# Nanobody variants against the ABC transporter ATP-binding protein YxdL

Target, YxdL from the PVC group: MAEEERPALEVKRLVKTFGGKENPVTVLDGVDLTLARGDFVAVMGPSGSGKSTLLHLIAGLLTCDGGEIRVGGERISEMDDAAVTRFRRRRIGLVFQDFNLIPTLTAEENIALPLLLDRKPPGPAVIEEVLARFALTPRRTYLPDRLSGGERQRVAIARALVTRPDIVLADEPTGNLDSPAGRAFCDLLSAMNQEEACTILMVSHDPVVAAAARRVHLLKDGRFVDAFDTEHDPARVASRYLEAMGETPAAPHR

Starting nanobody, numbered sequentially along the chain: QVQLVESGGGLVQPGGSLRLSCAASGFTFIILEANWVRQPPGKGLEWVSGIEMKSGKTTYADSVEGRFTIIRDNDKKMVYLQMTSLKTEDTAVYYCAREILVIDGDDPRSQIVEGQGTQVTVSS

Structure prediction before any mutation:
Amino acid sequence: MAEEERPALEVKRLVKTFGGKENPVTVLDGVDLTLARGDFVAVMGPSGSGKSTLLHLIAGLLTCDGGEIRVGGERISEMDDAAVTRFRRRRIGLVFQDFNLIPTLTAEENIALPLLLDRKPPGPAVIEEVLARFALTPRRTYLPDRLSGGERQRVAIARALVTRPDIVLADEPTGNLDSPAGRAFCDLLSAMNQEEACTILMVSHDPVVAAAARRVHLLKDGRFVDAFDTEHDPARVASRYLEAMGETPAAPHR
Amino acid sequence: QVQLVESGGGLVQPGGSLRLSCAASGFTFIILEANWVRQPPGKGLEWVSGIEMKSGKTTYADSVEGRFTIIRDNDKKMVYLQMTSLKTEDTAVYYCAREILVIDGDDPRSQIVEGQGTQVTVSS
Repeated sequence: MAEEERPALEVKRLVKTFGGKENPVTVLDGVDLTLARGDFVAVMGPSGSGKSTLLHLIAGLLTCDGGEIRVGGERISEMDDAAVTRFRRRRIGLVFQDFNLIPTLTAEENIALPLLLDRKPPGPAVIEEVLARFALTPRRTYLPDRLSGGERQRVAIARALVTRPDIVLADEPTGNLDSPAGRAFCDLLSAMNQEEACTILMVSHDPVVAAAARRVHLLKDGRFVDAFDTEHDPARVASRYLEAMGETPAAPHR
Repeated sequence: QVQLVESGGGLVQPGGSLRLSCAASGFTFIILEANWVRQPPGKGLEWVSGIEMKSGKTTYADSVEGRFTIIRDNDKKMVYLQMTSLKTEDTAVYYCAREILVIDGDDPRSQIVEGQGTQVTVSS
């Protein structure tokens, strides 16, 4: 079977428990999720629902207590620490809310770092192409404190893509952005998905942001309780979210 | 917030030795991997050595293998680079780069952190 026909992500009966000896807490309780290559999916849920935990398990930053995770066909849930660290660096792009740019490195140095740490620093042509794609060429030597929020955002995304990952994972990626910058970020993700066939899994609590994805899965108390097409409509997403979270529409006495 | 501080650089003659230190401080975190990278004068960054913090598995660039040793101390959250048989080509600013997992209630996240660097100068 050709690699392009395998799912980008398969999560099967995933379980995660935290806690010490005295007070164990199950955060994910048998979660299933599958993304085809080129999917753009959002996971929504309230604080404490397990959505960031799910994303970090998929990234191999946490180990699961049950179930299985495959990324690009590879079973990361069974890799040892060294193998999963190399896999994450090569095959998974990570974008976080605060971007996590290294303040002592320039834009181009931040972008190249995953390849450098993999002992395969990019050639000049690779860096030039990435800089041009993200409109960063005039800023290539700037440290992050000289970049706008939108420019820092583009550097973080470029860094996540430089390795040509099987999946991009975005954790509340617009939480630190004002409204116009947040819209620009969502447009950029949509362009990556549509134009580059990039597979994207995003976690968010904001229906407007989640509506950028084609599909939403709702996570509540460690389990998926609904999944639906967004039609890119924030009101539809918000309505389905409120229904699933127990916000039953008010009685018609209104 | 996690902070890294490199130290131990200085001026040394060819054939000499230095030990660089990388200290991590801050709130609750788990260190997944640590690396030393360096920036020679007028050149870009190059990777020097790495260590997986749980297993202790080490890797080295060809140019330093046999001369440099990366060492961890998980209890003190320290990483060291023991450098011997130093050459003028080893002159650079040395940075410690670590992949960490920050555990902060409902918002755990992975990040790479790097310090300000420490200058190593190998000269007659």

All structures and binding effects described here are computed, not measured.

## Design 1: L32Y, P108K

With L32Y and P108K in the binder, predicted affinity worsens. In the starting parent sequence, L32 grazes target R88 and P108 has a backbone hydrogen bond with target H56. The variant has no reliable modelled position, so its contacts cannot explain the loss. Neither mutation is kept.

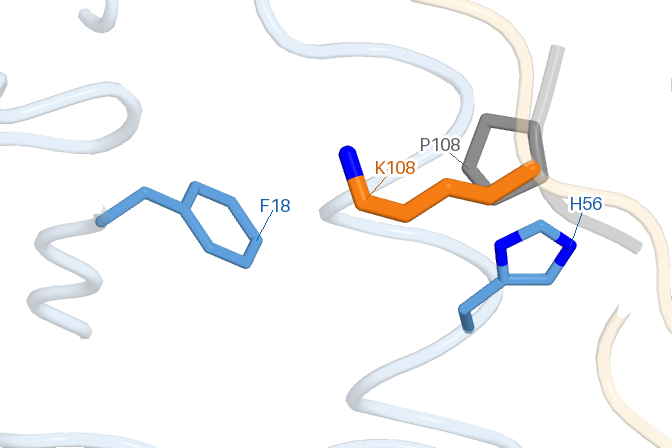
P108K beside target F18 and H56, with the old side chain gray, the new one orange and target residues blue. The close-ups each come from a single predicted structure, whose polar contacts are dashed; the text goes by what most predictions agree on, which may be fewer bonds.

## Design 2: E33A, S110N

It seems that E33A and S110N are unfavorable to predicted binding, and both are dropped. Binder E33 forms a salt bridge with target R89, while S110 rests against target L61. Alanine cannot pair with arginine, a plausible cost, although the new arrangement is uncertain.

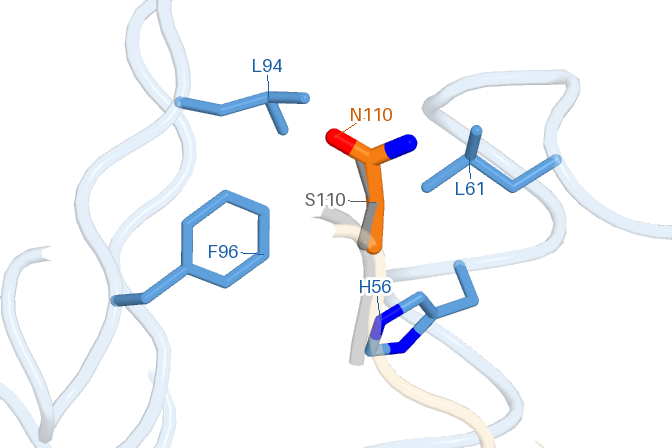
S110N with target H56, L61, L94 and F96.

## Design 3: N35V, E99L, S110W

With N35V, E99L and S110W, the binder is expected to bind less tightly. The original residues meet target L117, R88 and L61, respectively. No dependable complex emerges, but removing the charge that pairs with R88 could mask any benefit from tryptophan. The parent sequence stands.

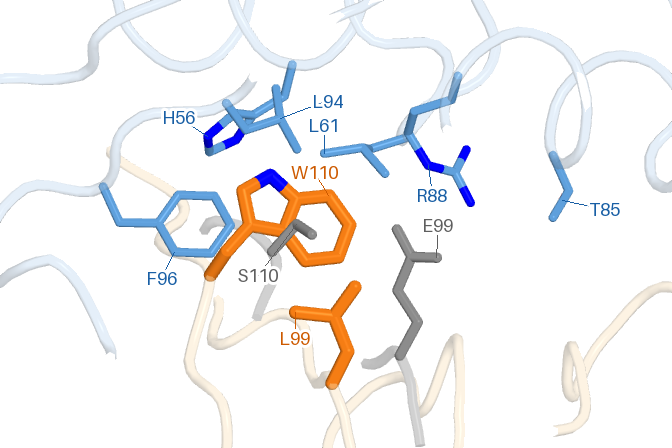
S110W and E99L with target L61, T85, R88 and F96.

## Design 4: K57S, S110M, Q111E

Owing to K57S, S110M and Q111E, the modelled complex weakens, so none is retained. Binder K57 sits near the similarly charged target R86, and Q111 lies against target N100. Relieving repulsion and offering methionine to target L61 look helpful, but the variant's placement is too uncertain to explain the result.

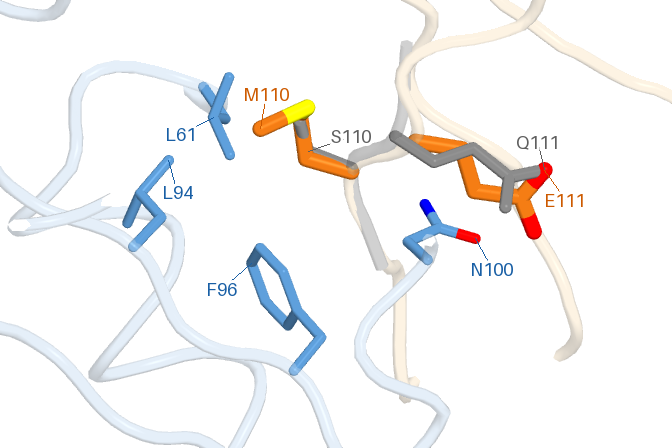
S110M and Q111E with target L61, L94, F96 and N100.

## Design 5: L32I, Q111S

The outcome of L32I and Q111S is a predicted loss of binding. Isoleucine shifts a branch near target R88, and serine may be too short to preserve glutamine's packing against target N100. The new contacts are unresolved, and the parent sequence stays.

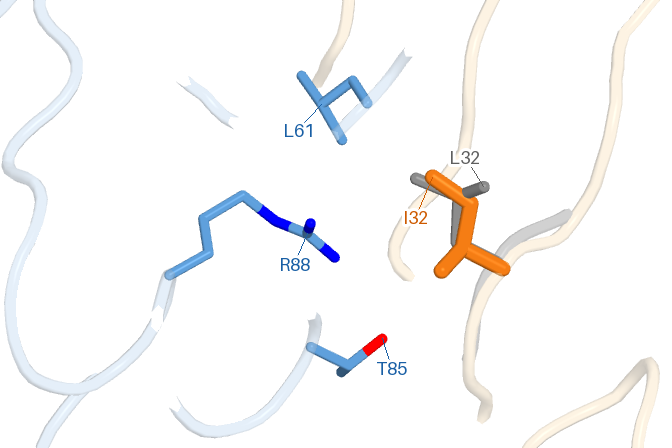
L32I with target L61, T85 and R88.

## Design 6: D106S, P108S, S110I

After D106S, P108S and S110I, computed affinity falls, and the set is discarded. Binder D106 has no lasting partner, whereas P108 and S110 meet target H56 and L61. Replacing proline may alter the loop's shape, but no trustworthy structure shows a cause.

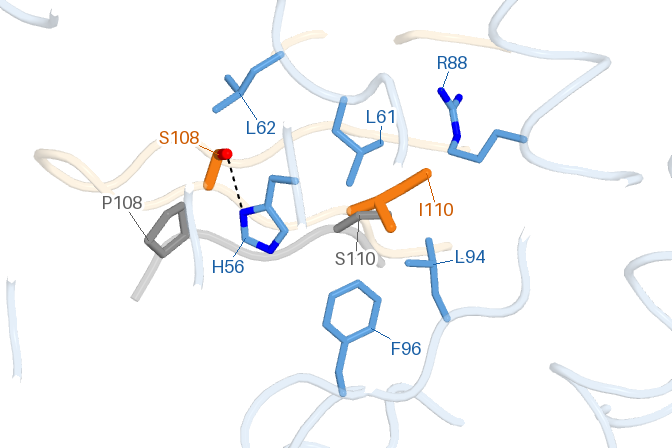
S110I and P108S with target H56, L61, L94 and F96.

## Design 7: L101F, S110H, Q111S

Placed in the parent sequence, L101F, S110H and Q111S appear unfavorable to predicted binding. Two rings replace residues touching target L61, and the side chain against target N100 shortens. Crowding or lost packing is possible, though the variant cannot be placed reliably. Nothing carries forward.

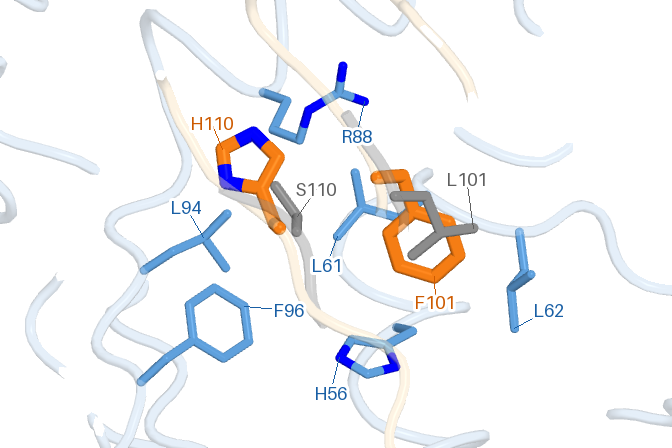
S110H and L101F with target H56, L61, L62 and F96.

## Design 8: E52L, D106G, S110P

With E52L, D106G and S110P, weaker binding is expected, and the parent sequence remains. Binder E52 only brushes target A82. Glycine loosens a backbone while proline restricts it, so the loop facing target L61 may change shape, although its new contacts are unknown.

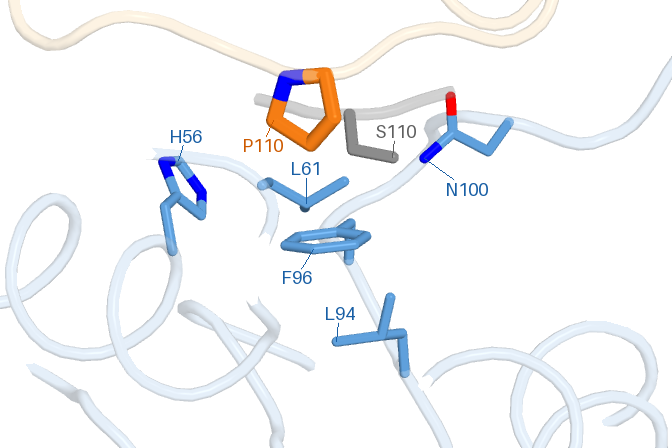
S110P with target L61, L94, F96 and N100.

## Design 9: L32P, E52L

Owing to L32P and E52L, the complex is predicted to weaken. The replaced residues make only glancing contacts, with target R88 and A82. Proline might distort the binder's backbone, but no clear binding geometry separates the two effects. The pair is set aside.

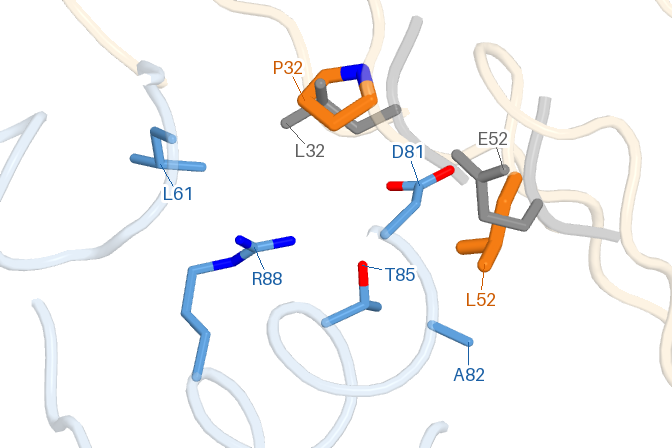
E52L and L32P with target D81, A82, T85 and R88.

## Design 10: S110P, Q111E

The result of S110P and Q111E is a loss of computed binding, so neither stays. They constrain the backbone beside target L61 and add a charge beside target N100. Either could disturb packing, but the modelled complex is too uncertain to say.

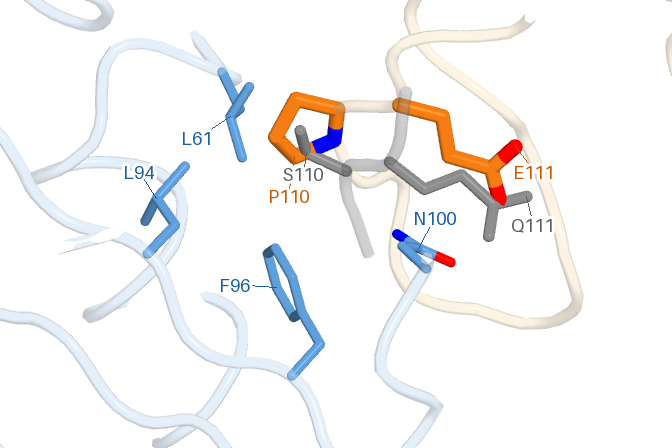
S110P and Q111E with target L61, L94, F96 and N100.

## Design 11: L32A, K54N

Following L32A and K54N, predicted affinity declines. Binder L32 and K54 lightly touch target R88 and D81. Both side chains shrink, and a positive charge near the aspartate disappears, which may matter, though the new contacts are unclear. The parent sequence is unchanged.

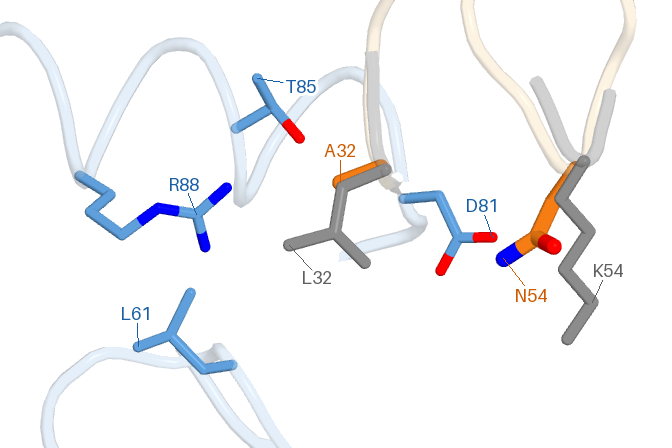
L32A and K54N, overlaid on the parent's pose, with target L61, D81, T85 and R88.

## Design 12: E99Q, P108E, Q111K

It seems that E99Q, P108E and Q111K hinder modelled binding, and they are dropped. The original residues contact target R88, H56 and N100, respectively. Neutral glutamine cannot maintain the salt bridge to R88, one possible explanation in the absence of a dependable structure.

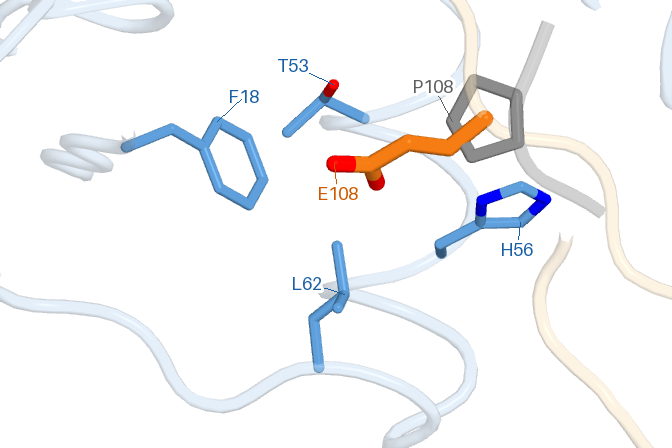
P108E with target F18, T53, H56 and L62.

## Design 13: L32Y, E52L, S110Y

With L32Y, E52L and S110Y, the binder is expected to bind far more tightly, and this becomes the parent sequence. Where L32 grazed target R88, Y32 packs against target L61 and hydrogen-bonds to its backbone. Where S110 met only L61, Y110 also reaches target L94 and F96, a hydrophobic patch suited to an aromatic ring.

Binder L52 extends a faint contact with target A82 into packing along the helix at D81, A82 and T85. Removing glutamate may also ease repulsion from D81. Elsewhere, binder S55 gains hydrogen bonds to target D81, and binder E33 adds a salt bridge to target R119.

No single mutation earns the credit. L32Y and E52L both appeared in poorer designs, suggesting that their value depends on the accompanying residues.

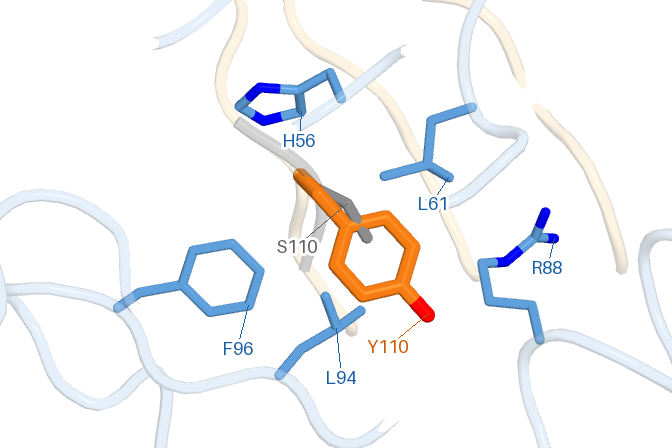
S110Y with target H56, L61, R88, L94 and F96.

## Design 14: Y32R, Y110H

Owing to Y32R and Y110H, the predicted complex weakens greatly, so both tyrosines stay. Binder R32 trades the contacts with target L61 for a hydrogen bond to the target G60 backbone and a salt bridge with target D81, but sits near the positive target R88. Binder H110 still touches target L61 and F96 and gains a backbone hydrogen bond with H56, yet loses L94.

Binder D106 picks up target F18, V27 and T53, while binder E33 loses target T85 and R119, and S55 loses its backbone bond with target D81. The new contacts apparently cannot offset these losses and the repulsion.

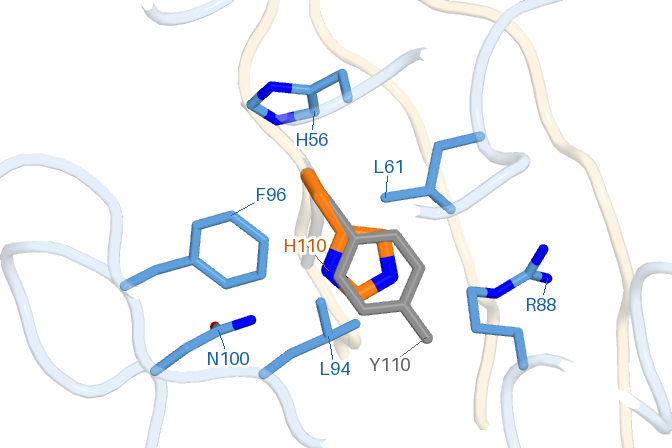
Y110H with target H56, L61, L94 and F96.

## Design 15: D106S, P108K

The outcome of D106S and P108K is a predicted gain in binding, and both join the parent sequence. Binder position 106 has no stable contact before or after. K108 gives up proline's backbone hydrogen bond with target H56 and only skims target F18, H56 and D171, while binder E114 loses its packing against target L105.

These contacts do not explain the gain, though attraction between lysine and target D171 might contribute. Each mutation appeared earlier in a poorer design, so context again seems important.

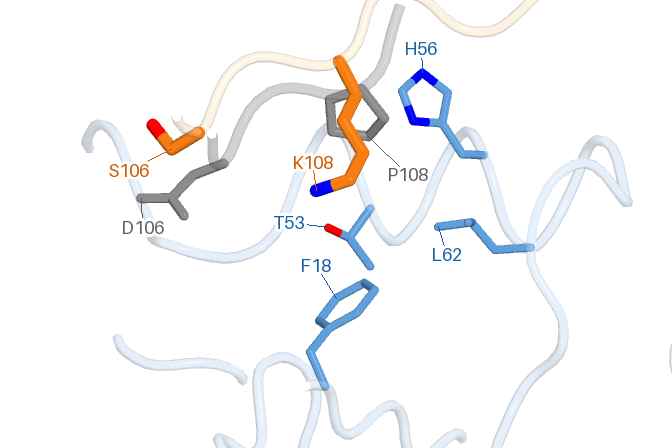
P108K and D106S with target F18, T53, H56 and L62.

## Design 16: I31D, V102I

With I31D and V102I, computed affinity improves, and both are kept. Neither binder position touches the target consistently, before or after. An indirect effect on loop shape or overall charge is conceivable, but the contacts offer no explanation.

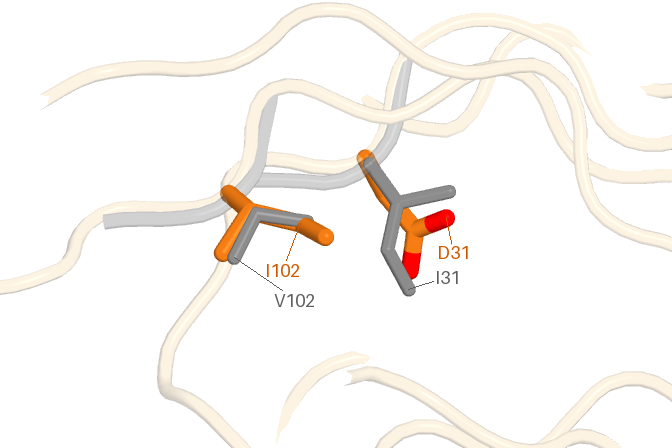
I31D and V102I, with no target residue near enough to be drawn.

## What the target wants from a binder

Design 16 is the best overall, with predicted binding far better than the start and a confidently modelled interface. It carries I31D, L32Y, E52L, V102I, D106S, P108K and S110Y.

Final sequence: QVQLVESGGGLVQPGGSLRLSCAASGFTFIDYEANWVRQPPGKGLEWVSGILMKSGKTTYADSVEGRFTIIRDNDKKMVYLQMTSLKTEDTAVYYCAREILIIDGSDKRYQIVEGQGTQVTVSS

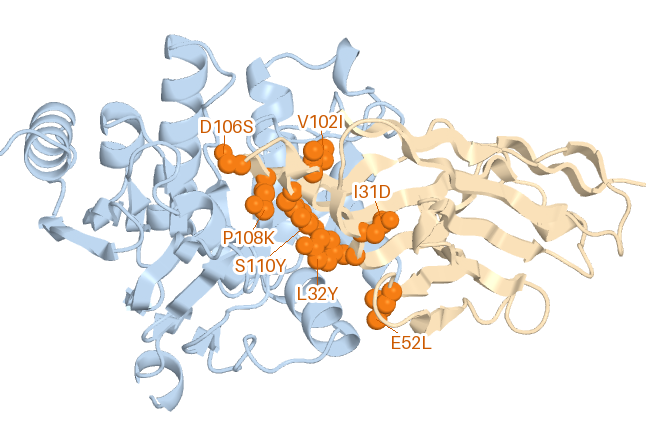
The whole final complex, with the target pale blue, the binder pale orange and side chains that differ from the start as orange spheres.

The predictions favor three binder residues in combination: a tyrosine at 32 to engage target L61 through packing and a hydrogen bond, a tyrosine at 110 to cover target L61, L94 and F96, and a hydrophobic leucine at 52 against the target helix from D81 to T85. Further packing comes from binder V37, L45 and W47 around target L116, binder L101 against target H56 and L62, and binder K108 against target F18.

Around this packing, the favored design keeps acidic side chains at 33 and 99, with E33 pairing with target R89 and R119, and E99 with target R88. Neutral polar residues complete the interface: binder Q39, S55 and T59 hydrogen-bond to target E109, D81 and R119, respectively, and binder Q111 rests against target N100.

The predictions disfavor combinations that remove either of those acids, replace Q111, put proline at 32 or 110, or exchange the two tyrosines for arginine and histidine. Because every design changes several residues, these preferences apply to combinations more firmly than to any one mutation.